Side-chain replacements in a nanobody against a Nitrososphaerota signal-transduction protein

The target is a signal-transduction protein from Nitrososphaerota, possibly a single domain of it: MRVGEIMLRVNNVVDAGITVREAAILMDRLDTGYLLVKSEDKLVGIFTERDAVRRVLATGLDHTRTKVADVMSFPVIGVSPDTSVEDAVVLMAMHGFRRLPVVSKEGRLEGVVTITEAARALASMQKTVEELFQHLLRVVKTDEETKKPMYD

The starting nanobody, numbered sequentially rather than by an antibody scheme: QVQLQESGGGLVQAGDSLRLSCAASGRTLSNHAMGWFRQAPGKEREFVAASFTETYYKDSVKGRFTISRNNAKNTVYLQMNSLKPEDTAVYYCVAFRPGPGTNPRYPEDIDYWGQGTQVTVSS

Structure prediction before any mutation:
Amino acid sequence: MRVGEIMLRVNNVVDAGITVREAAILMDRLDTGYLLVKSEDKLVGIFTERDAVRRVLATGLDHTRTKVADVMSFPVIGVSPDTSVEDAVVLMAMHGFRRLPVVSKEGRLEGVVTITEAARALASMQKTVEELFQHLLRVVKTDEETKKPMYD
Amino acid sequence: QVQLQESGGGLVQAGDSLRLSCAASGRTLSNHAMGWFRQAPGKEREFVAASFTETYYKDSVKGRFTISRNNAKNTVYLQMNSLKPEDTAVYYCVAFRPGPGTNPRYPEDIDYWGQGTQVTVSS
Repeated sequence: MRVGEIMLRVNNVVDAGITVREAAILMDRLDTGYLLVKSEDKLVGIFTERDAVRRVLATGLDHTRTKVADVMSFPVIGVSPDTSVEDAVVLMAMHGFRRLPVVSKEGRLEGVVTITEAARALASMQKTVEELFQHLLRVVKTDEETKKPMYD
Repeated sequence: QVQLQESGGGLVQAGDSLRLSCAASGRTLSNHAMGWFRQAPGKEREFVAASFTETYYKDSVKGRFTISRNNAKNTVYLQMNSLKPEDTAVYYCVAFRPGPGTNPRYPEDIDYWGQGTQVTVSS
């Protein structure tokens, strides 16, 4: 199963040239804590509430004049639509991310894959494999071990 | 444990080219961006370029400098063309983990620093 099959389309995308004030208004309107930042139809960064607090408010920058591009997080870690769900989960676990942007070879934002959607996809695949394996074991009468994954 | 070693600095004339190299040792940096900072006399260290899946440049060097990376050799390069006297600085190889909360324009977000190599561009 590929990330492109389970990714979510998103509307919290902005141009790199908007101000922090404009970004904050949009985050409030969309009820989101982050914006995906594009320039020339390519994903170039992520701007978060934490970026606004740490790099604008705490430093005393003028939020009406500061551009998102100057204070956003970059480079972006993302995946392609063709990335396997398993590999996306490993990458999220490795970096402690709850979501990853999905980006074309040309750098265009295609969507976002979340840990929740990836976990549901993996759980569905695991159940199918276990059901098939149970049928095979009935034929050969072999003992089976049960696995209990840990979730936090 | 990570060591970054720059090479290729020197004295050149305005309009000349130089190529800086930086080799990383101690561990694999496959999950890191690599790049360059510089510090001119009497000025703060400033971001020059970074390479990860994409490349990023300070505006004043865009079109003149090209960053490239050989992940198999853990090496990053900076090709500097059309050099100007204002490019005179100590150039530092850097490595850092990308992701939310990281902005390589801030030196405190850099994980590893090289020792620096001097580039001097005379008029």

Every structure and effect on binding described here is a computed estimate, and none has been measured.

The first mutant is N103->S/R105->K, in CDR3 of the starting nanobody. N103 lies against the target's R55 and F74 and hydrogen bonds to the backbone of M72, while R105 touches F74 and bonds to the backbone of A69. The pair is predicted to strengthen binding and becomes the template, the design on which further replacements are made. Both new residues still touch F74, K105 bonds to the target backbone at D70, and the nanobody's T102 gains a backbone hydrogen bond to S73. Smaller side chains may let the loop settle more comfortably, though their separate contributions are unclear.

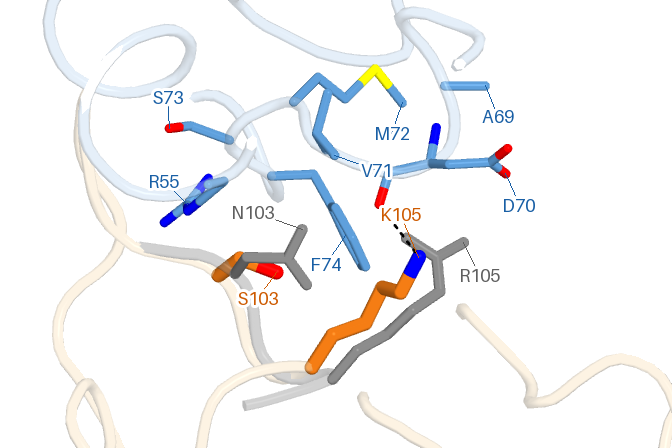
N103->S/R105->K near the target's R55, A69, D70, M72 and F74, with old side chains in gray, new ones in orange and target residues in blue. The close-ups each come from a single predicted structure, whose polar contacts are dashed; the description keeps to bonds found in a majority of the models.

Next comes G101->S/S103->N. The backbone of G101 hydrogen bonds to the target's R54, R55 and S73, and S103 rests on F74. Predicted binding is weaker, so the template stays. N103 recovers its earlier contacts and the target's S73 bonds to the backbone of P100 instead of position 101, but K105 loses its bond to D70. Restoring a hydrogen bond in one place does not ensure a better fit for the whole loop.

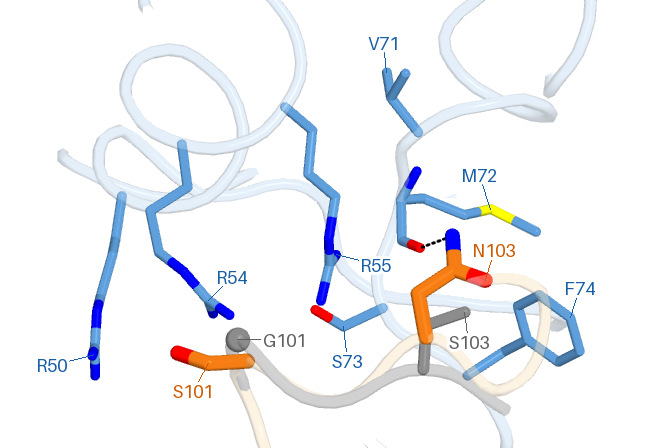
G101->S/S103->N beside the target's R54, R55, M72, S73 and F74.

In F52->M/R97->L, the CDR2 residue F52 covers the target's P75 and I77, while R97 in CDR3 only grazes M94 and H95. This mutant is predicted to impair binding and is set aside. M52 reaches the same partners, and L97 brushes H95. The contacts explain little, although a flexible methionine may cover this nonpolar patch less well than a flat ring.

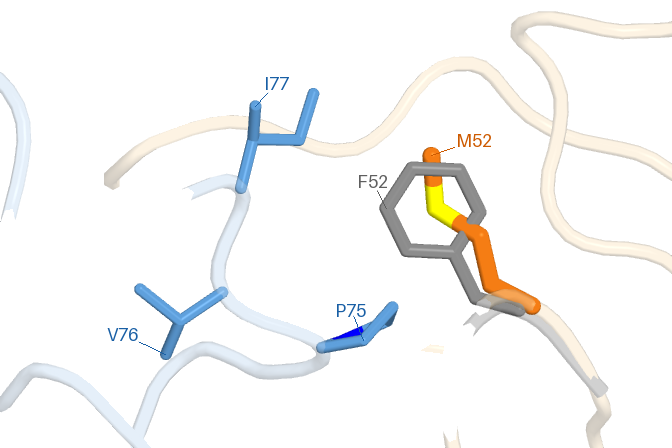
F52->M next to the target's P75, V76 and I77.

R97->P changes only the arginine that skims the target's M94 and H95. It is computed to be unfavorable and is not kept. P97 has no lasting contact with the target, and although the nanobody's F47 now meets F74, the bond from K105 to D70 disappears. Proline restricts the backbone, which may disturb CDR3 well beyond its own position.

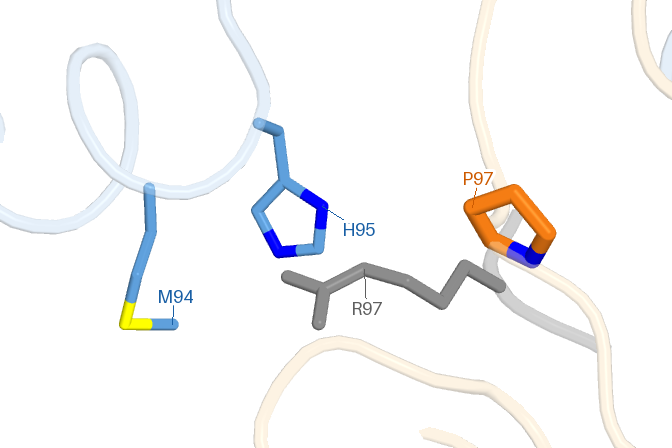
R97->P near the target's M94 and H95.

G101->S now appears alone, at the glycine whose backbone bonds to the target's R54, R55 and S73. Predicted binding is stronger, and this mutant becomes the template. The serine keeps the backbone bonds to the arginines, adds a hydrogen bond to T48 and leans against R50, apparently filling a small polar space that glycine leaves empty. Since the same replacement fared worse alongside N103, serine also seems the better residue at 103.

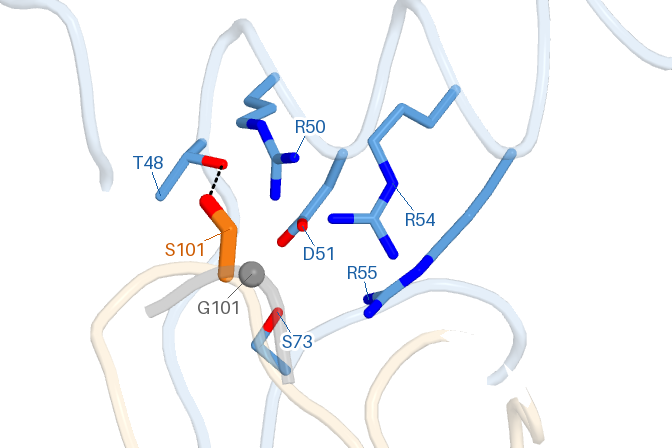
G101->S among the target's T48, R50, R54, R55 and S73.

The mutant P98->T/S101->T alters the proline lying on the target's P75 and I77, together with the serine that engages T48, R50, R54 and R55. It is predicted to weaken binding greatly and is discarded. No reliable binding pose emerges, so the new contacts are unknown. An extra methyl group could crowd position 101, or a hydroxyl could be unwelcome at 98.

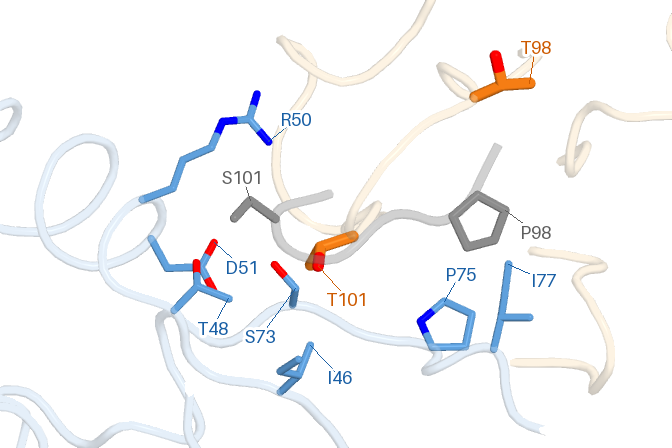
P98->T/S101->T with the target's T48, R50, S73, P75 and I77.

P100->D/Y106->V replaces a proline touching the target's F97 and a tyrosine lying along R55. Predicted binding is much weaker, and the template is unchanged. Both new residues keep those partners, but the bonds from S101 to T48 and from K105 to D70 are lost. Aspartate is a poor match for an aromatic face, and valine offers arginine less surface than tyrosine does, so either could be responsible.

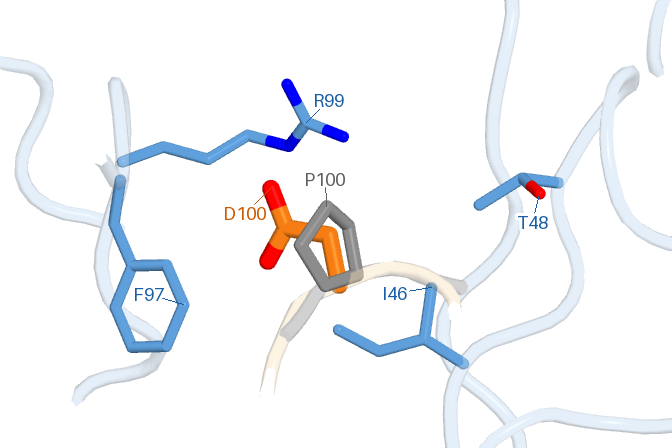
P100->D near the target's I46, T48, F97 and R99.

G99->N/S103->D involves two lightly engaged residues: G99 just reaches the target's F97, and S103 now only skims R55, M72, S73 and F74. The combination is computed to be strongly unfavorable and is dropped. Its pose is too uncertain to interpret. The loop may need glycine's flexibility at 99, or it may not tolerate a charge at 103.

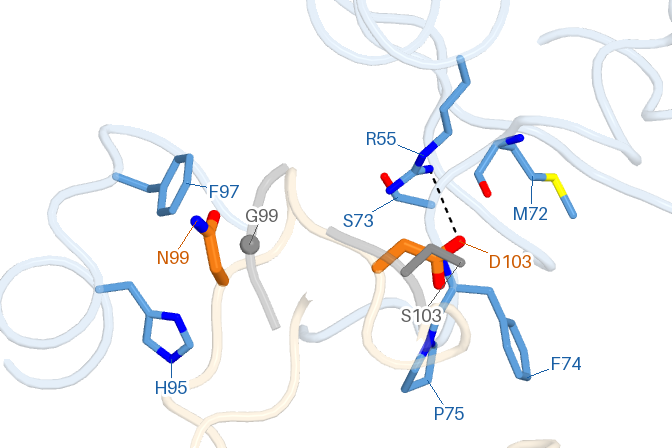
G99->N/S103->D near the target's R55, M72, S73, F74 and F97.

A33->V moves to CDR1, where the alanine makes no consistent contact with the target. The replacement is predicted to improve binding and joins the template. V33 reaches the target's P75, while the nanobody's Y56 and F96 give up their contacts with that proline. The larger nonpolar side chain probably closes a gap, and one well-placed contact may be worth more than those it displaces.

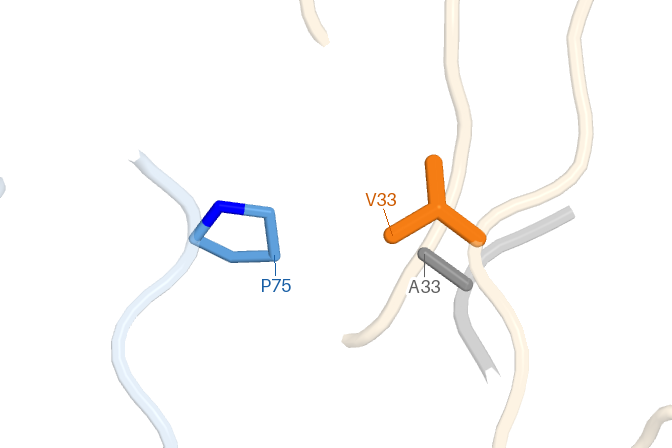
A33->V beside the target's P75.

In Y56->H/P104->A, both original residues, one in CDR2 and one in CDR3, press against the target's F74. Binding is predicted to weaken sharply, so neither replacement is retained. New hydrogen bonds form, including H56 to the target's V44 backbone and A104 to the F74 backbone. However, F52 leaves P75, S101 loses T48 and T102 loses S73. The interface seems to rearrange at the expense of better contacts.

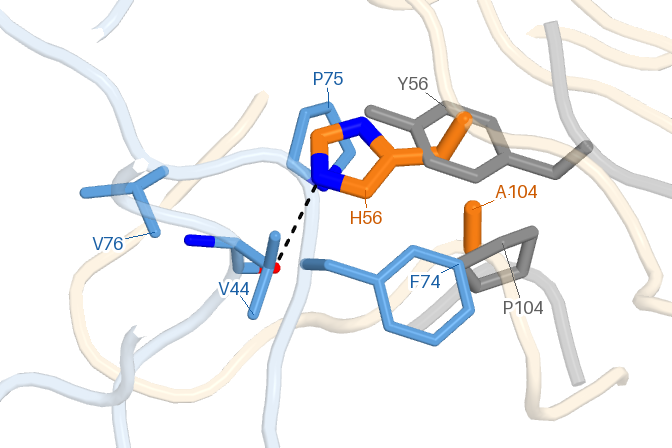
Y56->H/P104->A around the target's V44, F74 and P75.

S103->D is then tested by itself, at the serine loosely bordered by the target's R55, M72, S73 and F74. It is predicted to impair binding severely and is not adopted. Again no dependable pose is found. Despite the nearby arginine, a carboxylate may be repelled by backbone carbonyls or be costly to shield from water. This replacement could be enough to explain the earlier result with G99->N, whose own effect remains unknown.

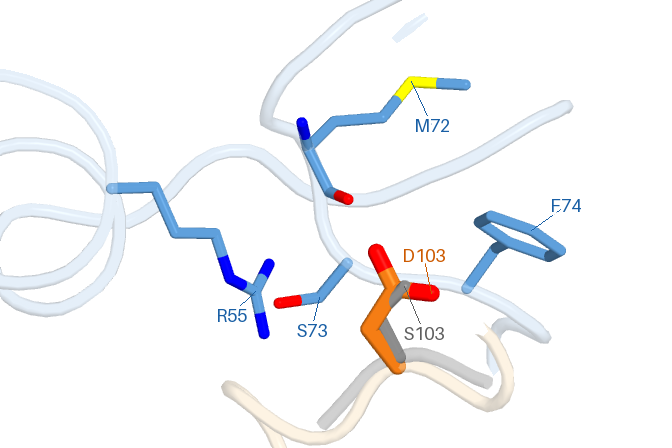
S103->D near the target's R55, M72, S73 and F74.

Y56->L/T102->S changes the tyrosine on the target's F74 and the threonine whose backbone bonds to S73 and F74. Predicted binding is far weaker, and the template stands. All these contacts survive, and S101 even gains a hydrogen bond to the target's D51, so they do not explain the result. The tyrosine ring or the threonine methyl may provide support that the smaller residues cannot.

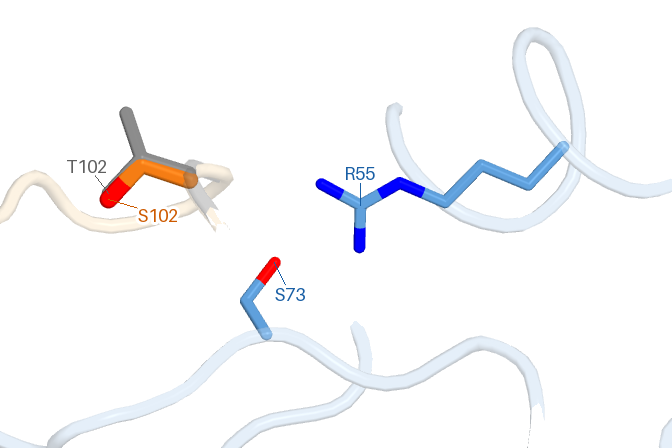
T102->S beside the target's R55 and S73.

Y56->F/Y106->N replaces the tyrosines that meet the target's F74 and R55, respectively. This pair is computed to be highly unfavorable and is left behind. F56 touches F74 and P75, but N106 makes only glancing contact with R54 and R55, and K105 loses its bond to D70. Aromatic rings stack well against arginine, making position 106 a plausible cause, although the missing hydroxyl at 56 may also matter.

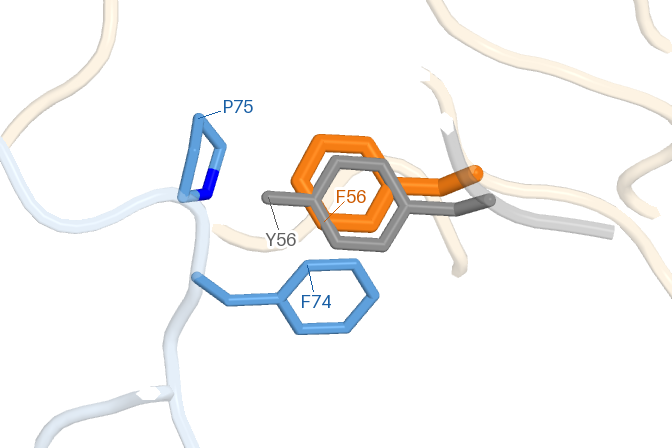
Y56->F next to the target's F74 and P75.

With P98->M/T102->M, methionines replace the proline on the target's P75 and I77 and the threonine bonded through its backbone to S73 and F74. The mutant is predicted to weaken binding substantially and is not carried forward. M98 keeps the proline's partners, but M102 loses the bond to S73 and the nanobody shifts on the target. One or both long side chains may be too bulky for the original pose.

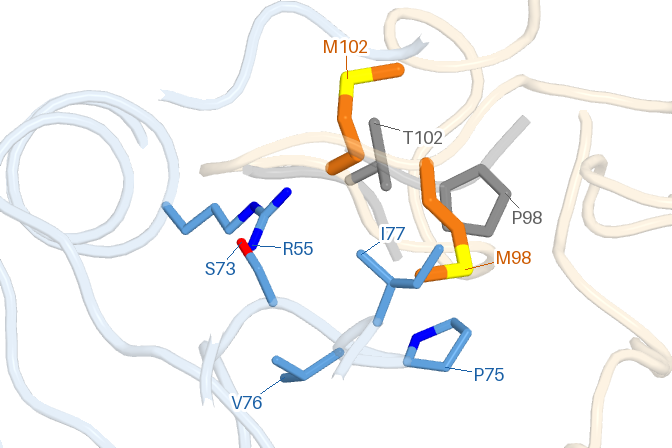
P98->M/T102->M with the target's R55, S73, P75 and I77.

R97->L/P98->V alters neighbors in CDR3. In the current template, R97 contacts the target's H95, and P98 sits on P75 and I77. Together the replacements are predicted to strengthen binding, and they enter the template. These contacts persist and V98 adds a backbone hydrogen bond to H95, although T102 loses its bond to S73. Unlike proline, valine has a backbone NH to donate. Threonine and methionine do too, so valine's compact, nonpolar shape may also count, but all three were tested with other replacements and none can be judged alone.

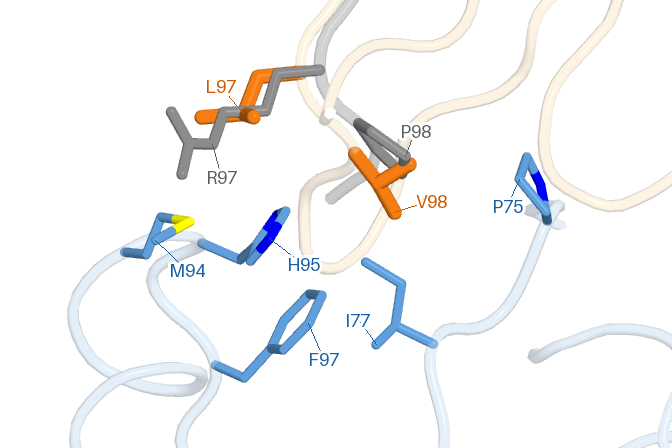
R97->L/P98->V near the target's P75, I77, M94, H95 and F97.

Y56->R/L97->P replaces the tyrosine against the target's F74 and the leucine against H95. Predicted binding is much weaker, leaving the template as it is. R56 stays on F74 and bonds to the target's V44 backbone, and Y106 bonds to the D70 backbone, but P97 has no stable partner. This agrees with the earlier proline at 97, though the new charge at 56 may share the cost.

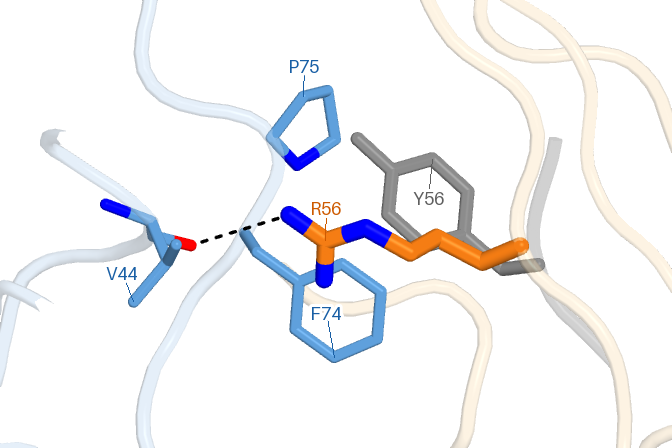
Y56->R beside the target's V44, F74 and P75.

The best design overall is A33->V/R97->L/P98->V/G101->S/N103->S/R105->K, with a confidently modelled interface and much stronger predicted binding than the starting nanobody. Its sequence is: QVQLQESGGGLVQAGDSLRLSCAASGRTLSNHVMGWFRQAPGKEREFVAASFTETYYKDSVKGRFTISRNNAKNTVYLQMNSLKPEDTAVYYCVAFLVGPSTSPKYPEDIDYWGQGTQVTVSS

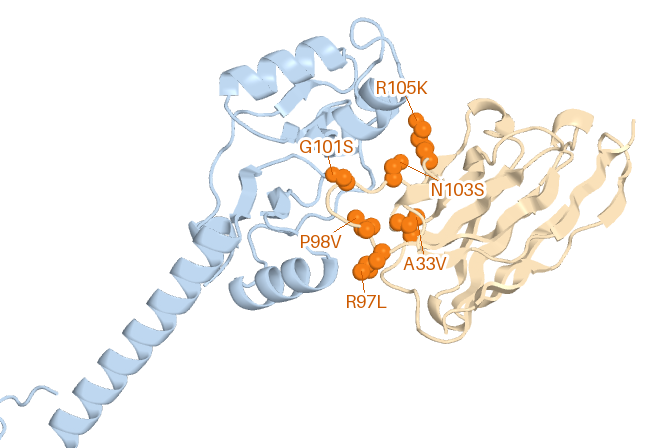
The whole final complex, with the target in pale blue, the nanobody in pale orange and the side chains that differ from the start as orange spheres.

For this target, the predictions favor nonpolar cover over an exposed loop, held in place by hydrogen bonds from CDR3. The nanobody's V33, F52 and V98 cover the target's P75, with the latter two also reaching I77. Y56, S103, P104 and K105 surround the target's F74, and T102 pairs with its backbone. Nearby, the nanobody's L97 and V98 meet H95, and P100 rests on the target's F97. On the polar side, the favored residues are a small serine at 101 to reach the target's T48 and R50, lysine at 105 for the D70 backbone, tyrosine at 106 against R55, and aspartate at 109 for salt bridges with R54 and R55.

The predictions argue most directly against proline at nanobody position 97 and against aspartate or asparagine at 103. They also favor keeping F52, Y56, G99, P100, S101, T102, P104 and Y106, with less certainty because these were replaced only in pairs. Additional hydrogen bonds appear in several mutants with weaker predicted binding, so they seem worth having only when the rest of the loop keeps its fit.